A protein surface that mixes charged and aromatic side chains poses a double problem: a binder must cover nonpolar groups while finding partners for the polar groups it strips of water. Here that surface belonged to a YopX family protein from Bacillus, and the binder was an antibody Fv. All structures and binding effects were computed, and none was tested experimentally.

Target sequence: MSIIKIRYAFRHKETGNIELKTYSIGQLEGRPARKLSPVFCEEFGYELINRDLYTGLKDKNGREIYDHDLAVFLGRTYTVCYFNGYYALTLNSSNINCIPLNSGIQIEVIGDVYQKPKVLGGAKR

Starting Fv: VH: QITLKESGPTLVKPTQTLTLTCTVSGFSLTLFQVHWIRQPPGKALEWLGVIYYDGDIDYNAAFMSRLTITKDNSKNQVVLTMNNMDPVDTATYYCARWADILLAFLYWGQGTLVTVSS VL: DIQMTQSPSSLSASVGDRVTITCKASQDIDENLAWYQQKPGKAPKLLIYDASKRYTGVPDRFSGSGYGTDFTFTISSLQPEDIATYFCQQGYSYPFTFGQGTKLEIK

The prefixes H: and L: mark the antibody's heavy and light chains, target residues have no prefix, and numbering is sequential along each chain. Each round modified the incumbent, the best design up to that point.

## Round 1

H:L31M/H:L102Y replaced leucines in CDR-H1 and CDR-H3. Their contacts were unknown because the starting Fv could not be placed reliably on the target. Predicted affinity worsened. The variant's placement was also uncertain, leaving no structural explanation, and the changes were dropped.

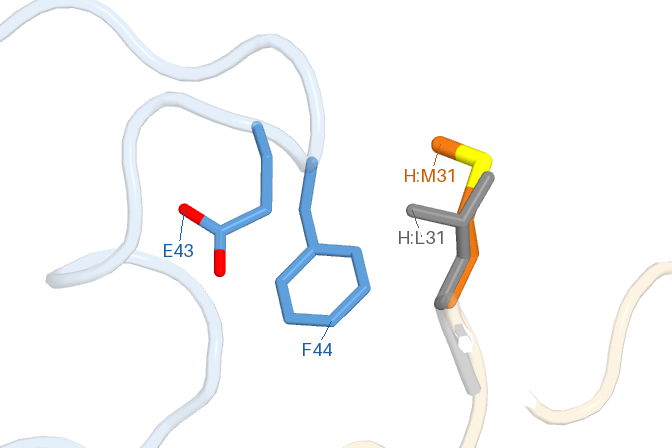
H:L31M near target E43 and F44, with the old binder laid onto the new pose (old side chain gray, new orange, target blue). In every panel, a dashed line is a polar contact in that particular model; the discussion ignores those that don't recur across predictions.

## Round 2

L:D30N/L:K53Y removed charges from CDR-L1 and CDR-L2, neither with a known partner. Against the incumbent, modelled binding was weaker. No dependable pose emerged to show why.

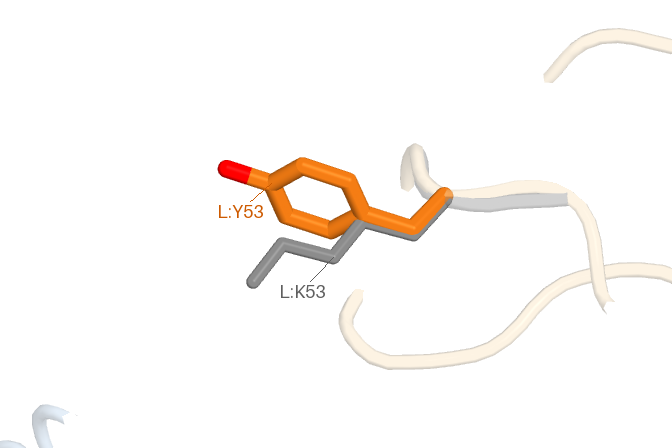
L:K53Y, with the old binder superimposed on the new pose and no target residue close enough to draw.

## Round 3

H:D56Y/L:Y55I/L:Y92L altered CDR-H2, CDR-L2 and CDR-L3 residues whose contacts were undefined. In this variant, the predicted interaction was weakened. The complex remained unresolved, and the starting design was kept.

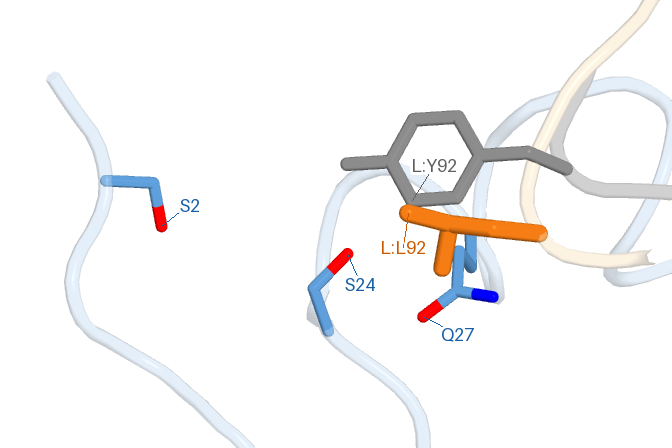
L:Y92L beside target S2, S24 and Q27.

## Round 4

H:D54E/L:Y92N lengthened a CDR-H2 acid and exchanged a CDR-L3 ring for a small amide, again without known contacts. The pair likely made the Fv a looser binder than the incumbent. The model was too uncertain to suggest a cause.

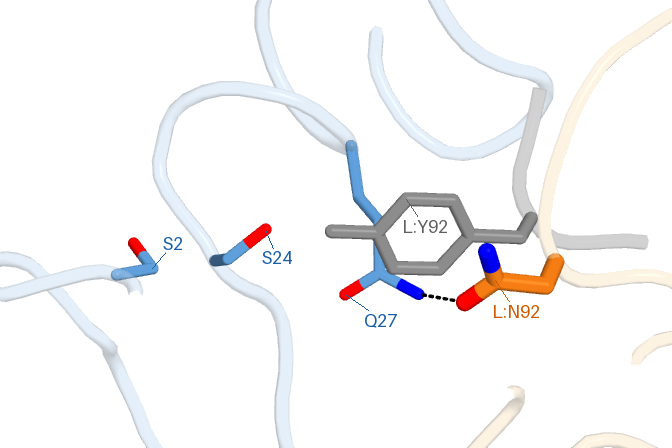
L:Y92N beside target S2, S24 and Q27.

## Round 5

H:Y52W/L:N32D/L:K53Y enlarged a CDR-H2 ring and made CDR-L1 and CDR-L2 more negative, at positions with no assigned partners. These changes probably impaired binding, according to the prediction. Both variants containing L:K53Y had now lost, but neither isolated it or gave a trustworthy pose.

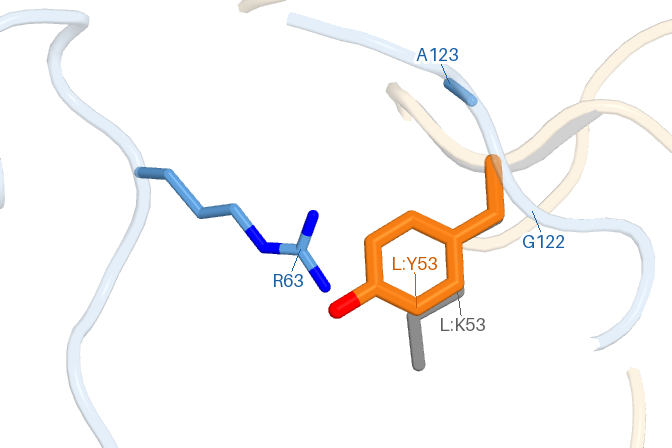
L:K53Y near target R63, G122 and A123, with the old binder superimposed on the new pose.

## Round 6

H:I101Y/L:N32Y put tyrosines into CDR-H3 and CDR-L1, where contacts were likewise undetermined. Computed affinity fell. No reliable structure accounted for this, and the starting design remained the incumbent.

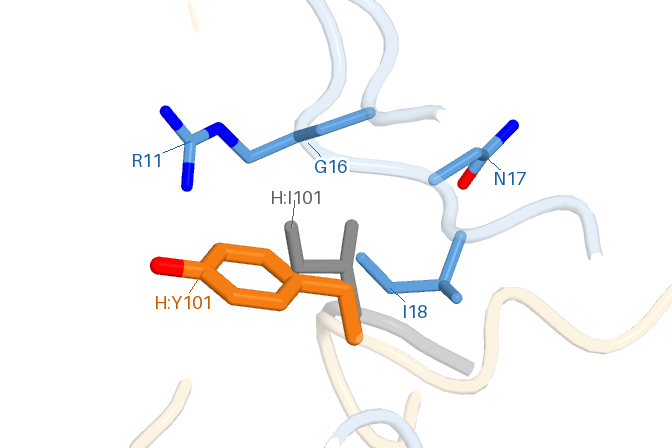
H:I101Y near target R11, G16, N17 and I18, with the old binder superimposed on the new pose.

## Round 7

H:Q33N/L:D30M shortened a CDR-H1 amide and replaced a CDR-L1 acid with a flexible nonpolar side chain. Neither original residue had established contacts. Against the incumbent, predicted binding was far stronger, and both changes were carried forward.

The Fv now adopted a well-defined pose. H:N33 hydrogen-bonded to the backbone of target K35, while L:M30 lay against K5, T22 and Y23. Methionine plausibly covered the nonpolar parts of this patch without the cost of desolvating a carboxylate, and the shorter amide may have suited the distance to the backbone. Their contributions could not be separated.

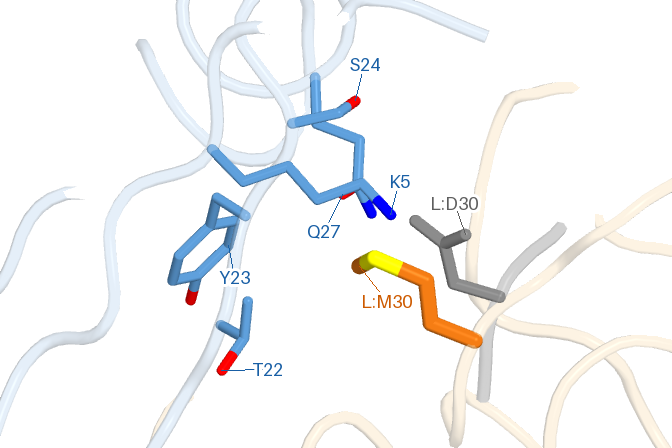
L:D30M among target K5, T22, Y23, S24 and Q27.

## Round 8

H:F32Y/H:Y52V altered two aromatics: H:F32 in CDR-H1 had touched target S37, V39 and E43, and H:Y52 in CDR-H2 had rested against R31 and K35. In this variant, the modelled interaction was weakened, so the incumbent stood.

H:Y32 kept the same neighbours, but H:V52 reached only K35. Elsewhere, H:Y53 met S37 and H:I101 met K21, while L:Y67 lost its hydrogen bond to E64. Valine may have been too short to support both long basic side chains, although a cost from the added hydroxyl at H:32 could not be excluded.

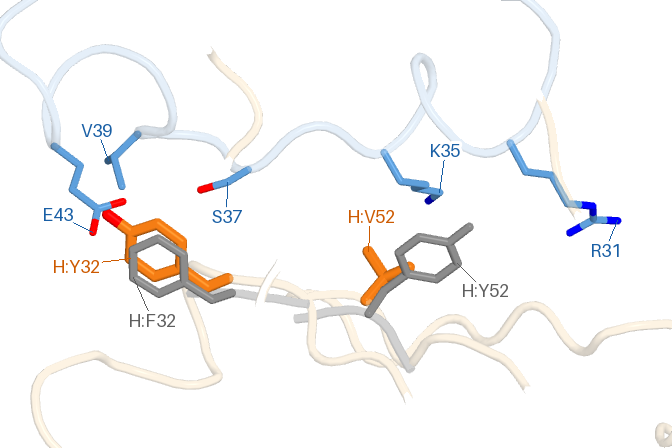
H:F32Y/H:Y52V with target R31, K35, S37, V39 and E43.

## Round 9

H:D54E/H:D100N modified two aspartates. H:D54 in CDR-H2 had formed a salt bridge with target K35; H:D100 in CDR-H3 had contacted L36 and F40 and hydrogen-bonded to the S37 backbone. The pair was predicted to make the Fv a far looser binder and was discarded.

H:E54 preserved the salt bridge, whereas H:N100 retained only F40. Target R31 also lost its contact with H:Y52 and its salt bridge with H:D56, and S37 parted from H:F32. A carboxylate generally accepts a backbone hydrogen bond more strongly than an amide, which made H:D100N a plausible cause, though the longer glutamate could also have displaced CDR-H2.

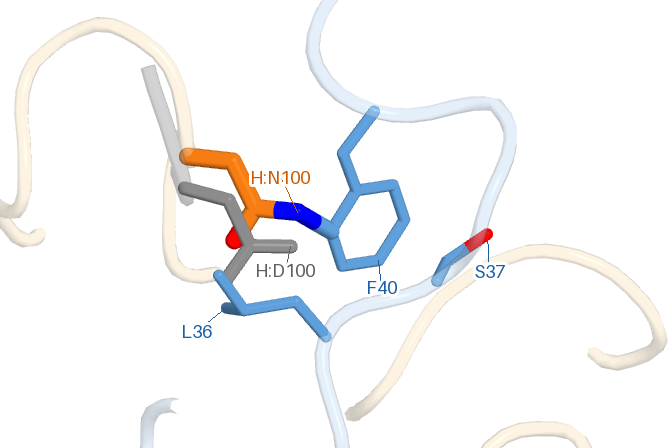
H:D100N beside target L36, S37 and F40.

## Round 10

L:T56W/L:G91P changed CDR-L2 and CDR-L3 residues that had made no persistent target contact. By the prediction, the pair probably improved binding, and the variant became the incumbent.

L:W56 reached target K124, while L:P91 still had no stable partner. H:Y53 gained contacts with K35 and L36, and H:L103 with K21. The H:F32 contact with S37 and the H:I101 contact with F40 disappeared, as did a close approach between the like charges of L:K53 and K21. The indole may have added buried surface, and proline may have helped indirectly by stiffening its loop.

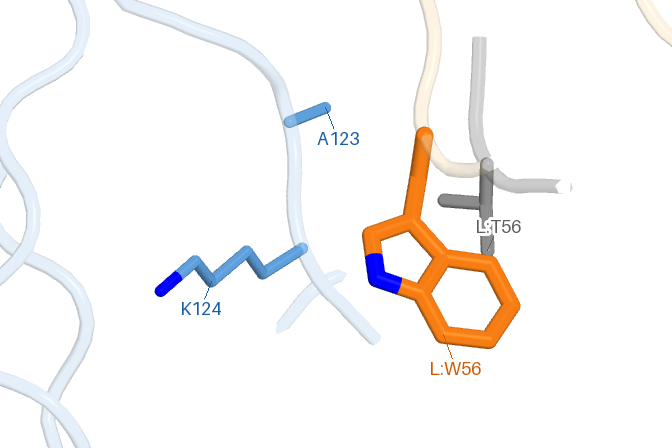
L:T56W beside target A123 and K124.

## Round 11

H:F32I/H:R97G/L:Y49N replaced three interface residues. H:F32 had touched target V39 and E43, and H:R97 in CDR-H3 had formed a salt bridge with E43. Framework residue L:Y49 had lain against E19, hydrogen-bonding to it and to the A123 backbone. Predicted affinity worsened sharply, and the changes were rejected.

The variant could no longer be placed reliably. Removing partners for both target glutamates was a plausible cause, and glycine may also have loosened the base of CDR-H3.

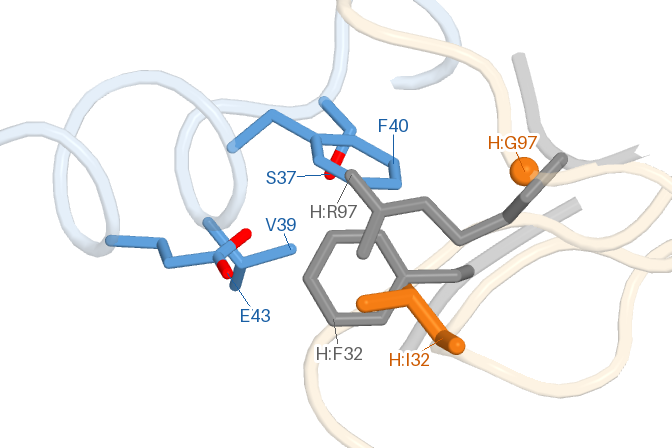
H:F32I/H:R97G with target S37, V39, F40 and E43.

## Round 12

H:L103M/L:M30D changed a CDR-H3 leucine that had touched target K21 and restored aspartate where methionine had covered K5, T22 and Y23. Against the incumbent, computed binding was far weaker, and neither change was kept.

The defined pose was lost even though H:N33 remained. Together with round 7, this suggested that the patch preferred a nonpolar residue at L:30 despite the nearby lysine, although H:L103M may have contributed.

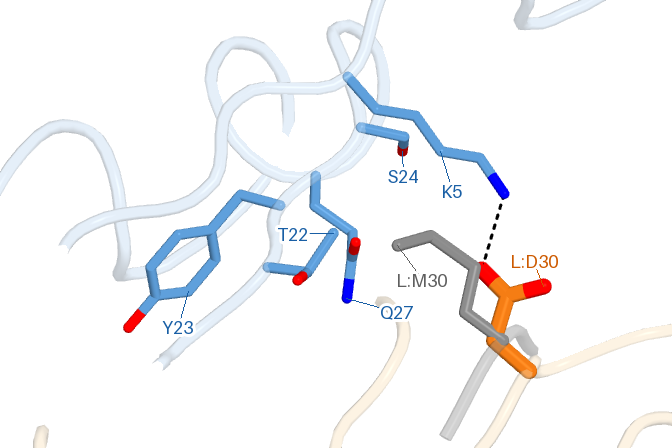
L:M30D among target K5, T22, Y23, S24 and Q27.

## Round 13

H:Y53W/H:W98M/H:I101L reshaped CDR-H2 and CDR-H3. H:Y53 had contacted target K35, L36 and P38, and H:W98 had lacked a consistent partner. H:I101 had sat against F10, F44 and Y46, with its backbone hydrogen-bonded to K21. In this variant, the predicted interaction was strengthened, and all three changes were retained.

H:L101 kept those contacts and added F40, suggesting that leucine's branching fitted the aromatic cluster better. H:W53 touched P38 and hydrogen-bonded to the L36 backbone, presumably through its indole NH. H:M98 made no lasting target contact. Elsewhere, H:F32 regained S37 and L:W56 left K124. No single change could be credited.

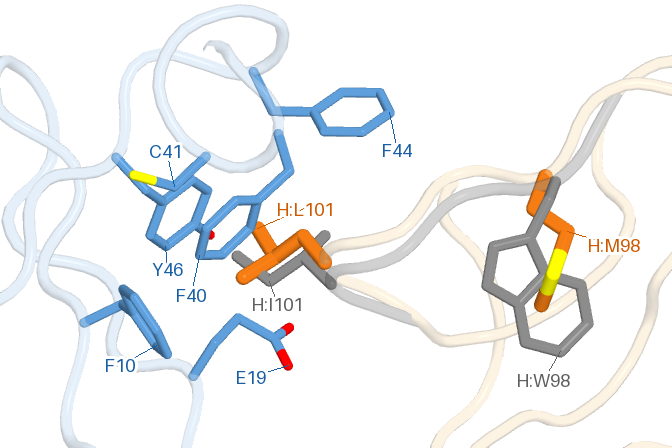
H:W98M/H:I101L with target F10, E19, F40, C41, F44 and Y46.

## Round 14

H:D100V/L:Y92Q replaced the aspartate that had touched target L36 and F40 and bonded to the S37 backbone, along with a CDR-L3 tyrosine that had hydrogen-bonded to S24 and leaned on Q27. In the model, the pair likely made the Fv a far looser binder, and it was not adopted.

H:V100 still touched L36 and F40, but its side chain could not accept a hydrogen bond. L:Q92 contacted and hydrogen-bonded to Q27 but gave up S24, and L:Y67 lost a hydrogen bond to K5. As in round 9, a large predicted loss accompanied loss of the S37 bond, suggesting that packing alone was insufficient at H:100, though neither round isolated that position.

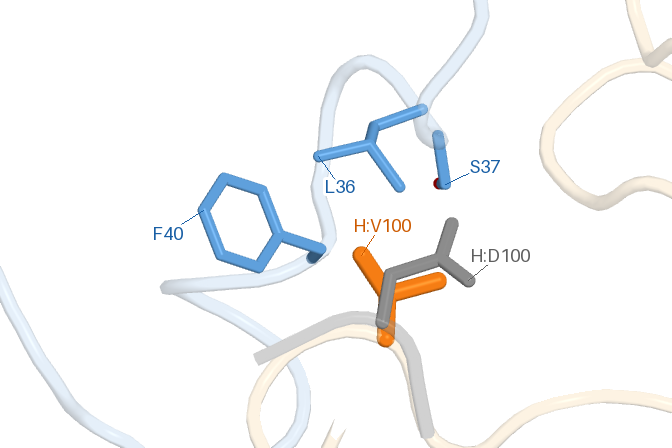
H:D100V beside target L36, S37 and F40.

## Final design and site preferences

The best design came from round 13 and was predicted to bind far better than the start. It carried H:Q33N/H:Y53W/H:W98M/H:I101L and L:D30M/L:T56W/L:G91P.

Final Fv: VH: QITLKESGPTLVKPTQTLTLTCTVSGFSLTLFNVHWIRQPPGKALEWLGVIYWDGDIDYNAAFMSRLTITKDNSKNQVVLTMNNMDPVDTATYYCARMADLLLAFLYWGQGTLVTVSS VL: DIQMTQSPSSLSASVGDRVTITCKASQDIMENLAWYQQKPGKAPKLLIYDASKRYWGVPDRFSGSGYGTDFTFTISSLQPEDIATYFCQQPYSYPFTFGQGTKLEIK

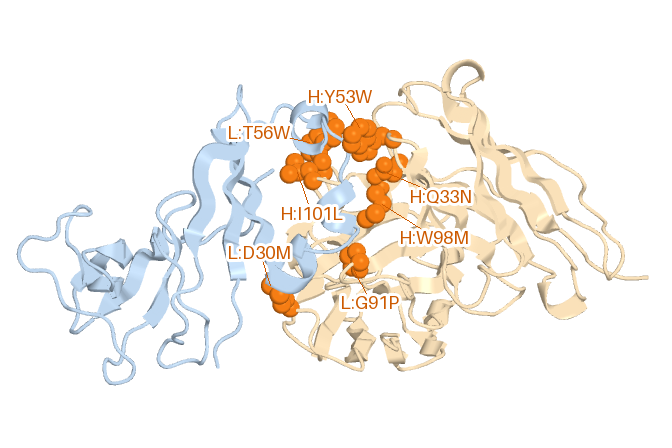
The final complex, with the target pale blue, the binder pale orange and side chains that differ from the start as orange spheres.

The predictions favored nonpolar side chains at two patches: leucine at H:101 against target F10, F40, F44 and Y46, and methionine at L:30 beside T22 and Y23. Along the target backbone from K35 to S37, they favored hydrogen-bonding partners, namely H:N33, H:W53 and H:D100. Aromatics supplied further coverage, with H:F32 on V39, H:Y52 across R31 and K35, L:Y92 at S24 and Q27, and L:W56 on R125.

Complementary charges completed the modelled interface. H:D54, H:D56 and H:D58 engaged the basic pair R31 and K35, while H:R97 met E43, L:D50 met K21, and L:K53 joined L:Y49 at E19.

Because changes always came in groups, preferences at single positions remained inferences. Within that limit, the predictions argued against an acid at L:30, a small side chain at H:52, removal of the partners of E19 and E43, and any replacement of H:D100 that sacrificed its hydrogen bond to the target backbone.